# Mutations in a minibinder designed against ribonuclease T1

The target is ribonuclease T1: MQFTALFLSLVAVASAAPTELLSRDATTCGTVYYSASQVDSASQAACQYVQNGGTAGGSTYPHKYNNYEGFDFPVNGPYYEFPIKSGGAYTGGSPGADRVVINGNCDEAGVITHRGASGNNFVGCSGTS

The starting binder: QPMTEQMKKDELEFQKFMMNLERRLRVAERDPEGAEEAESLRRRMEKARAVNEKNVAAAAAAQ

In silico complex, binder last:
């Protein structure tokens, strides 16, 4: 009599580590903190609108950002600005003071804010100079 | 090469940006305590001109 031991083969589900799109560090705009995932989510939303040639709701966002403030972004333009909000992806309405900046290839360029700037000017959030 | 509509729009935006800095510069220059602000505004205007020159060159090369 043969005893057949049924070995449960452990199918190692190779969890491919989640392939993150080129993710950004967390940032602080004035006193407002955004996690890396909040920055990435806003940048991905901006990317979808840029690629499709649209804007969020009845807003003007995203739109071209000419960088006259002269930020030293790690990626080349043209650049586009899009609101970043703590409560979830921007879909229209008041844009608030804070923006992600992406280029036409959807690379993350930086995060900028009207907080602490005069008029409609921008200063960099932490990590953008 | 003739300017595109986007290039005309960008030039107008640049002029508006510079006019804001120039107005603030005139105020700072007349303020007895405005010397640091005036110098900061002059540097920002020079930087904006350099960025605009680069942007204009890039747009012309893309035509």
């Amino acid at each position: 009599m043969q005893f057949t031991a049924l070995f449960l083969s452990l199918v190692a589900v190779a969890s491919a580590a989640p392939t993150e799109l080129l993710s950004r560090d967390a940032t602080t705009c004035g006193t407002v903190y955004y996690s890396a995932s909040q920055v990435d989510s806003a940048s991905q939303a901006a990317c979808q609108y840029v690629q499709n040639g649209g804007t969020a709701g009845g807003s003007t966002y995203p739109h071209k950002y000419n960088n006259y403030e002269g930020f030293d972004f790690p990626v080349n333009g043209p650049y586009y600005e899009f609101p970043i909000k703590s409560g979830g992806a921007y879909t229209g309405g008041s844009p608030g003071a804070d923006r992600v900046v992406i280029n036409g290839n959807c690379d993350e360029a930086g995060v900028i804010t009207h907080r602490g700037a005069s008029g409609n000017n921008f200063v960099g959030c932490s990590g953008t100079s | 090469q003739p300017m595109t509509e986007q290039m005309k729009k960008d030039e107008l935006e640049f002029q508006k940006f510079m006019m804001n800095l120039e107005r603030r510069l005139r105020v700072a220059e007349r303020d007895p305590e405005g010397a640091e602000e005036a110098e900061s505004l002059r540097r920002r205007m020079e930087k904006a001109r350099a960025v605009n020159e680069k942007n204009v060159a890039a747009a012309a090369a893309a035509q």

All structures and outcomes described here are a structural model's predictions, unverified by experiment.

1. What does D10E+F17W+K47L do to the starting binder? Predicted binding is greatly reduced, and the mutant has no reliable bound pose. In the starting design, binder Asp10 forms a salt bridge with target Lys64 and hydrogen bonds with Asn66 and the Tyr68 backbone. Binder Phe17 rests against target Tyr68 and Glu69, and binder Lys47 against target Gly70. Longer or bulkier replacements may not fit, but no single mutation can be blamed.

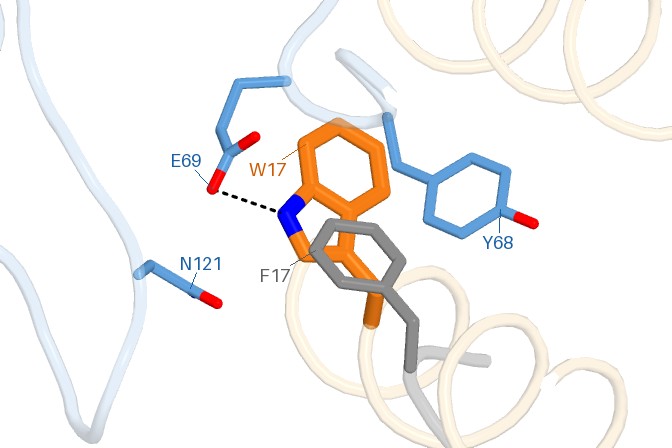
F17W near target Tyr68, Glu69 and Asn121, with the old side chain gray, the new one orange and target residues blue. Only one of the repeated predictions is pictured each time, with dashes for its possible hydrogen bonds; the text follows the consensus of the predictions, so the two can differ.

2. How does S40D, in the binder's second helix, fare? It is computed to be favorable, and this mutant becomes the current lead. Neither serine nor aspartate keeps a contact with the target, although binder Ala48 now packs against target Tyr68. The helices may settle slightly differently, but any such effect is indirect.

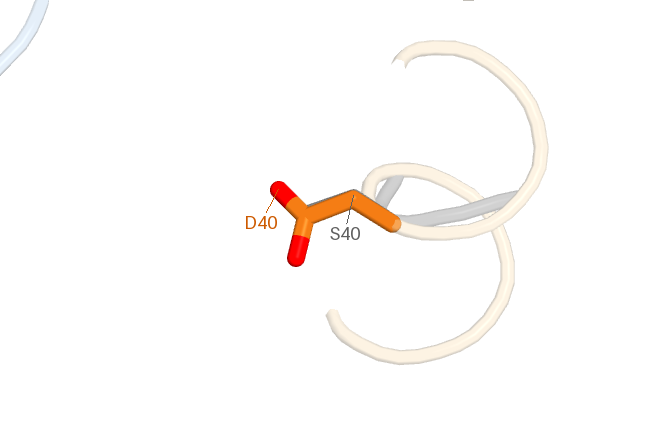
S40D, with no target residue close enough to draw.

3. What happens with F17L, in the first helix? The mutation is predicted to weaken binding relative to the current lead. Leucine keeps the contact with target Tyr68 but loses the one with Glu69. Both side chains are hydrophobic, so the broad, flat phenylalanine ring probably matters because it spans both target residues.

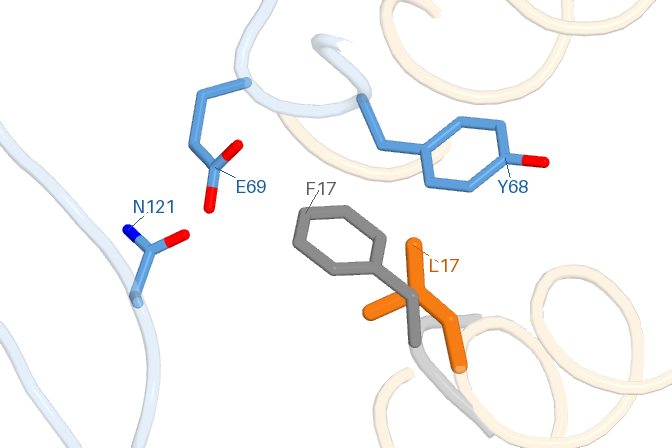
F17L near target Tyr68, Glu69 and Asn121.

4. What is the effect of D10V+N20S+K47T? Together they are computed to be strongly unfavorable, leaving no dependable pose. Valine cannot reproduce binder Asp10's salt bridge or side-chain hydrogen bonds, and threonine has less reach than Lys47 toward target Gly70. Binder Asn20 only grazes target Asn121, so the other two changes are likelier causes.

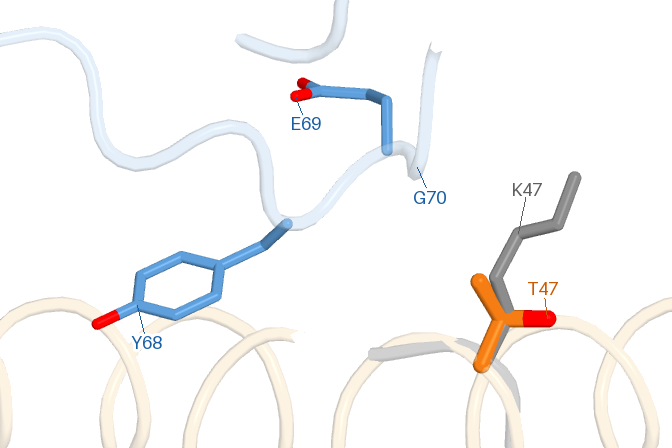
K47T laid onto the earlier design's pose, near target Tyr68, Glu69 and Gly70.

5. What about A48L, in the second helix? Predicted binding drops sharply, and the model cannot place the binder with confidence. Binder Ala48 lies against target Tyr68 in the current lead. A methyl group appears to fill the available space, so leucine probably crowds the tyrosine or neighboring binder side chains.

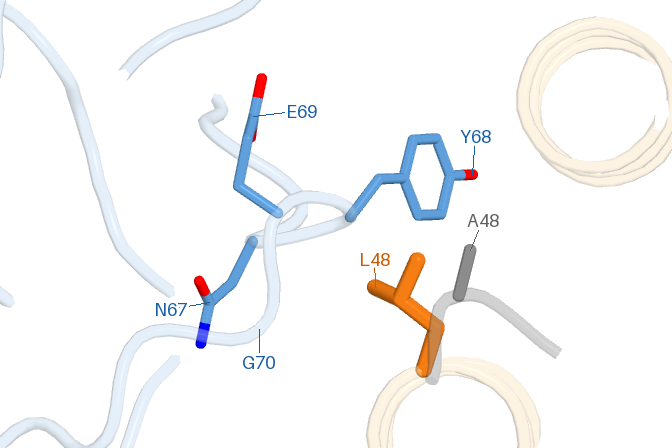
A48L near target Asn67, Tyr68, Glu69 and Gly70.

6. How does Q6E+F14I+K47H compare with the current lead? It is predicted to weaken binding severely, and no convincing complex emerges. Binder Gln6 only brushes target Lys64, whereas Phe14 packs against target Tyr68 and Lys47 against Gly70. Replacing the ring with branched isoleucine may spoil the fit around the tyrosine, though this mutant cannot separate the three effects.

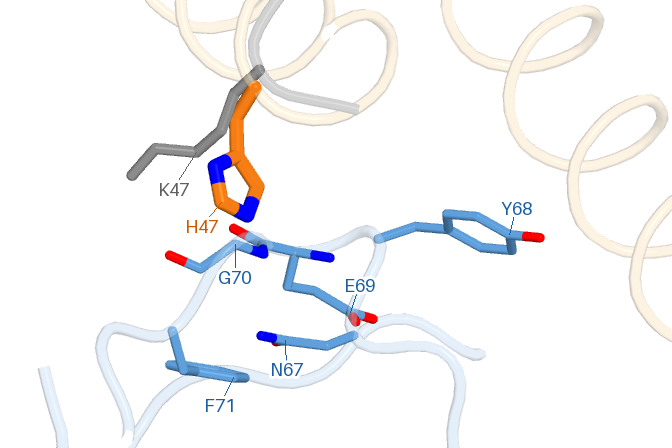
K47H laid onto the earlier design's pose, near target Asn67, Tyr68, Glu69, Gly70 and Phe71.

7. What follows from F14I+R24T+K47D? Predicted binding is again far poorer, without a reliable pose. The binder loses the Phe14 ring and the long Arg24 side chain, which lightly touches target Ser118 and Asn121 in the current lead. Aspartate at binder position 47 also brings negative charge near target Glu69, where it could be repelled. Any of these may contribute.

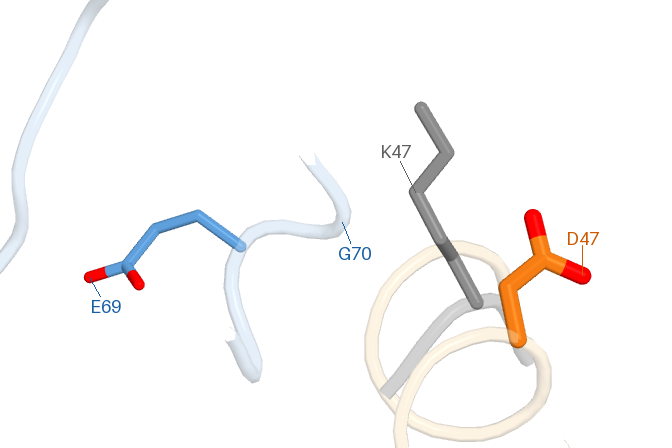
K47D laid onto the earlier design's pose, near target Glu69 and Gly70.

8. What does N20R do in the first helix? It is computed to be unfavorable. Binder Asn20 makes only a glancing contact with target Asn121, while arginine forms a hydrogen bond with it. The contacts do not explain the loss, and they show that an added hydrogen bond need not make a better design.

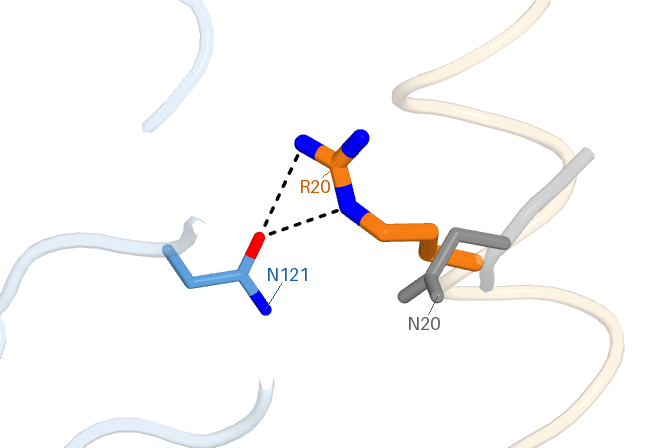
N20R beside target Asn121.

9. How does F14L+F17S+L21F fare? Predicted binding is heavily reduced, and the binder's placement becomes uncertain. Both binder phenylalanines that pack against target Tyr68 are removed. The new ring at position 21, where leucine only skims target Asn121, does not compensate, perhaps because it sits too far along the helix.

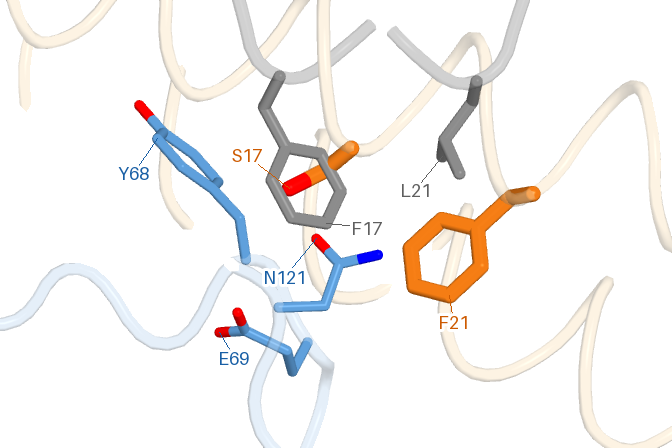
F17S and L21F near target Tyr68, Glu69 and Asn121.

10. What comes of E33K+G34L+E46K? Predicted binding is essentially unchanged, so the current lead stays. Binder positions 33 and 34 lie in the loop between the helices, and position 46 is in the second helix. None holds a contact with the target before or after, which probably explains why even two charge reversals matter so little.

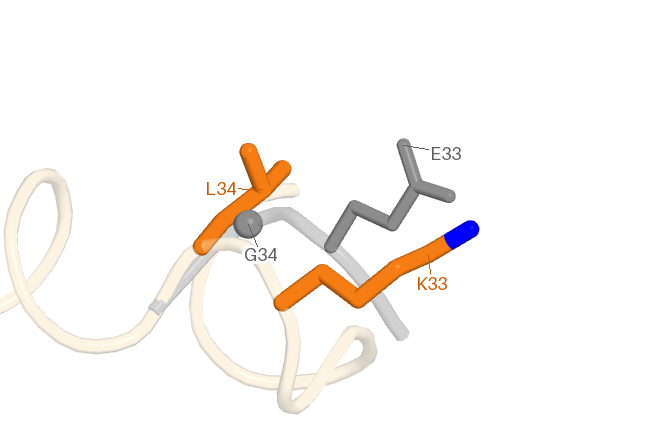
E33K and G34L, with no target residue within drawing range.

11. What does E13R+F14M+F17Y do? The combination is computed to be highly unfavorable and yields no trustworthy pose. Binder Glu13 hydrogen-bonds to target Asn66 and packs against Tyr68, and arginine reverses its charge. Methionine removes the ring at position 14, while tyrosine adds a hydroxyl at 17. All three alter residues touching target Tyr68, so their effects cannot be untangled.

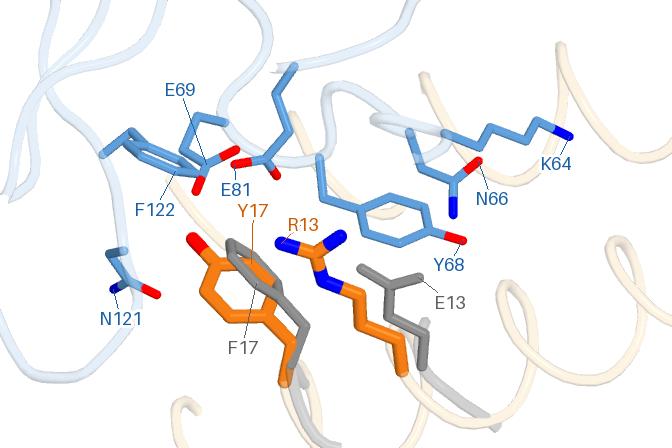
F17Y and E13R laid onto the earlier design's pose, near target Lys64, Asn66, Tyr68, Glu69, Glu81, Asn121 and Phe122.

12. What is the result of Q6E+E13L+F17S? Predicted binding falls steeply, with no well-defined complex. Leucine cannot make binder Glu13's hydrogen bond to target Asn66, and serine is too small to cover Tyr68 and Glu69 as Phe17 does. These losses seem likelier causes than the change at binder position 6, which has little contact to lose.

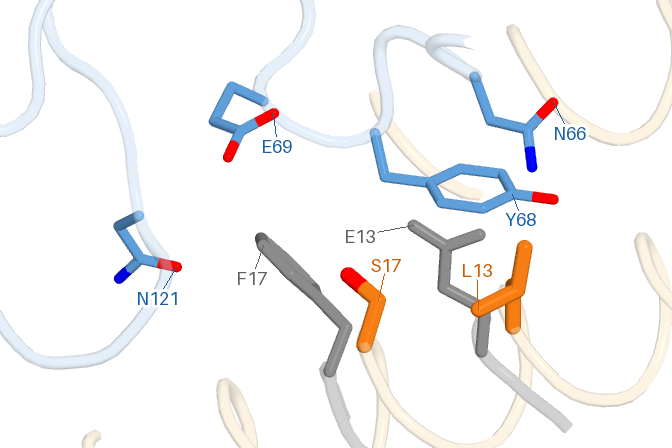
F17S and E13L near target Asn66, Tyr68, Glu69 and Asn121.

13. How does Q6E+R49E+N52R fare? It is predicted to strengthen binding and becomes the current lead. Binder Glu6 packs against target Lys64 and forms a salt bridge with it, where glutamine hardly touched. Position 49 stays out of contact, and Arg52 meets target Tyr68 more loosely than asparagine did. Elsewhere, binder Phe17 gains contact with target Asn121, and binder Asn20 hydrogen-bonds to target Ser118. The salt bridge is a plausible contributor, though untested alone, and the failures of mutants 6 and 12 now point more toward their other mutations.

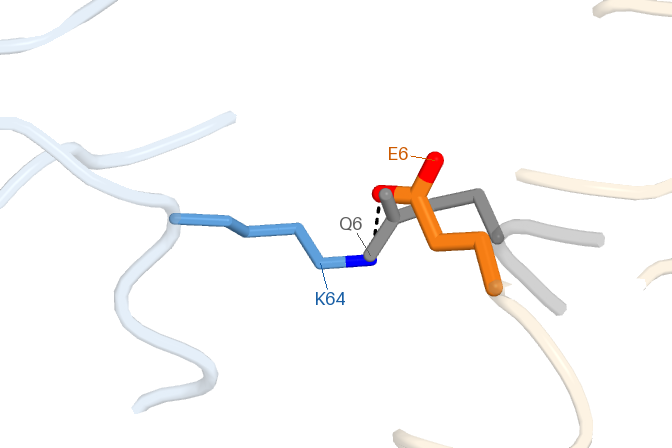
Q6E beside target Lys64.

14. What happens with F14V by itself? Predicted binding is drastically reduced, and no reliable pose remains. Valine is hydrophobic but much smaller than phenylalanine, and probably leaves a gap beside target Tyr68. This isolates binder Phe14 as important, consistent with the mutants that carried isoleucine, leucine or methionine there.

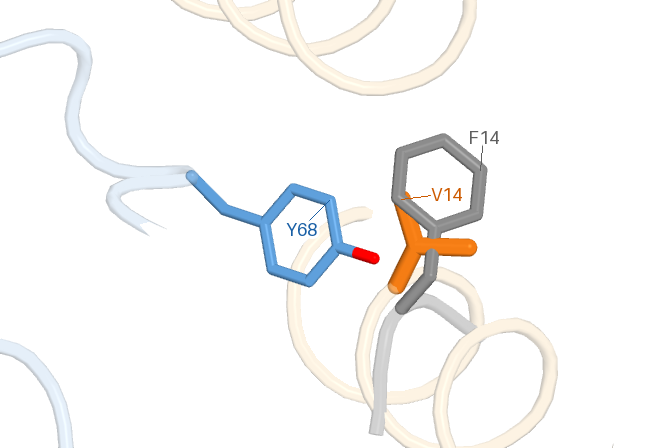
F14V beside target Tyr68.

15. What does D10E+N20D+N55L do? It is computed to be very unfavorable, although a pose is retained. Binder Glu10 keeps the salt bridge to target Lys64 but loses the hydrogen bonds to Asn66 and Tyr68. Binder Asp20 bonds to target Asn121 but no longer Ser118. Binder Leu55 trades asparagine's hydrogen bond to the target Asn66 backbone for packing against Asn66 and Tyr68, and binder Arg52 also packs against Tyr68. The extra packing apparently cannot make up for the lost hydrogen bonds.

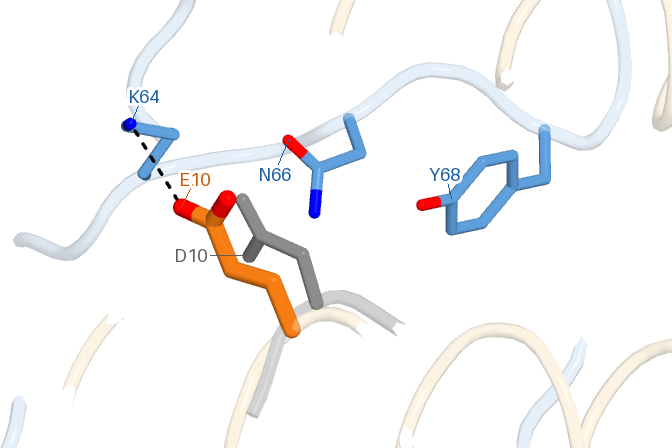
D10E near target Lys64, Asn66 and Tyr68.

16. What about A50R, in the second helix? Predicted binding stays about the same, and the mutation is not kept. Neither side chain has a lasting contact with the target. Unlike binder position 48, this site probably has open space for a large residue.

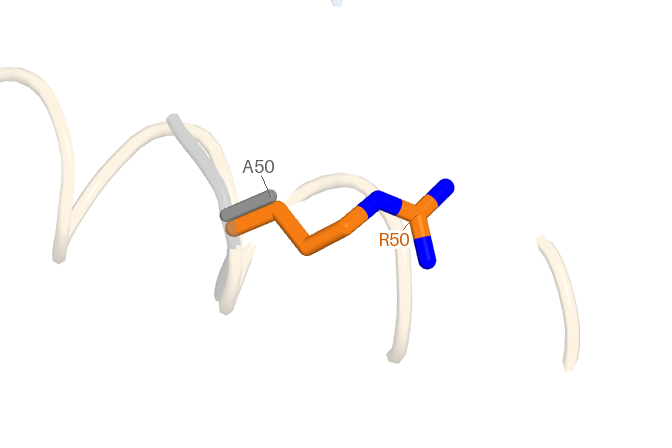
A50R, with no target residue near enough to show.

17. How does G34R+R52N+A60Y compare? Predicted binding is improved, making this mutant the current lead. Restoring binder Asn52 restores close packing against target Tyr68, although binder Asn20 loses its hydrogen bond to target Ser118. Binder positions 34 and 60 have no steady target contact before or after. The compact asparagine may suit the tyrosine better than arginine, but the other two mutations could help indirectly.

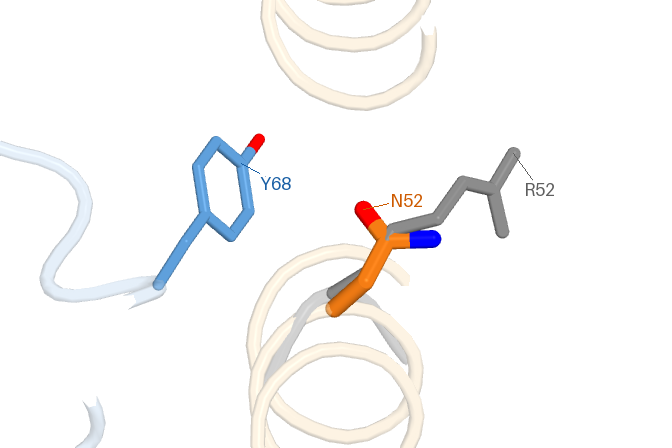
R52N beside target Tyr68.

18. What is the effect of E5P+E33S+E46K? Predicted binding shows no real change, and the current lead is retained. None of these binder positions engages the target steadily with either residue. Proline often disrupts helices, but it may be tolerated here because position 5 is near the start of the first helix.

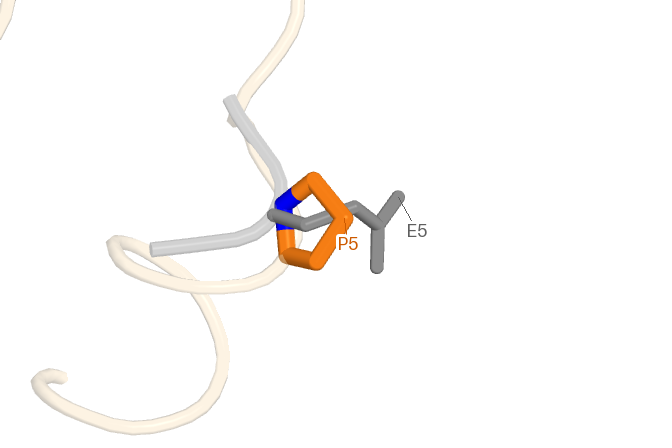
E5P, with no target residue close enough to draw.

The best design overall is mutant 17, with a confidently modelled interface and far better predicted binding than the start. It carries Q6E+G34R+S40D+R49E+A60Y, with position 52 back to its original asparagine.

The final binder: QPMTEEMKKDELEFQKFMMNLERRLRVAERDPERAEEAEDLRRRMEKAEAVNEKNVAAAYAAQ

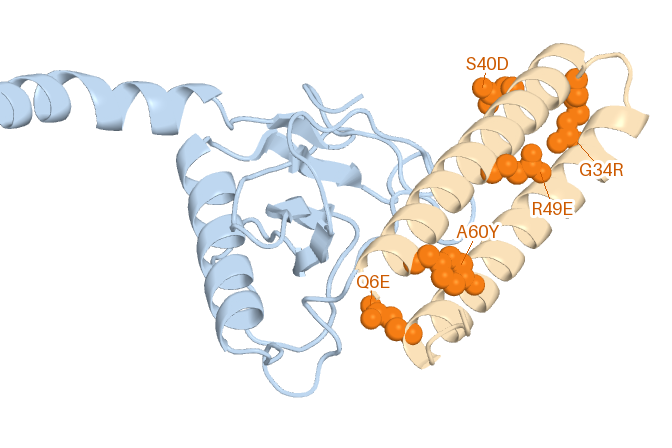
The final complex, with the target pale blue, the binder pale orange and side chains that differ from the start as orange spheres.

The predictions favor a binder that surrounds Tyr68, in the target loop running from Lys64 to Gly70. The first helix supplies aromatic rings at binder positions 14 and 17, with Phe17 also reaching target Glu69 and Asn121. The second supplies compact side chains at Ala48, Val51 and Asn52. At the edges, binder Lys47 rests on target Gly70 and binder Arg24 on target Ser118.

The favored polar contacts center on target Lys64 and Asn66. Binder Glu6 and Asp10 offer negative charges to Lys64, while Asp10 and Glu13 hydrogen-bond to Asn66. Asp10 also bonds to the target Tyr68 backbone, and binder Asn55 to the Asn66 backbone. Evidence for these residues comes from contacts and combined mutations, so their individual contributions are less certain.

The predictions argue most directly against shrinking binder Phe14 or Phe17, enlarging Ala48, or placing arginine at position 20. They also disfavor mutants that give up the hydrogen bonds to target Asn66. Binder positions 5, 33, 34, 46 and 50 appear tolerant, while the computed gain from Asp40 shows that a residue outside the interface can still matter.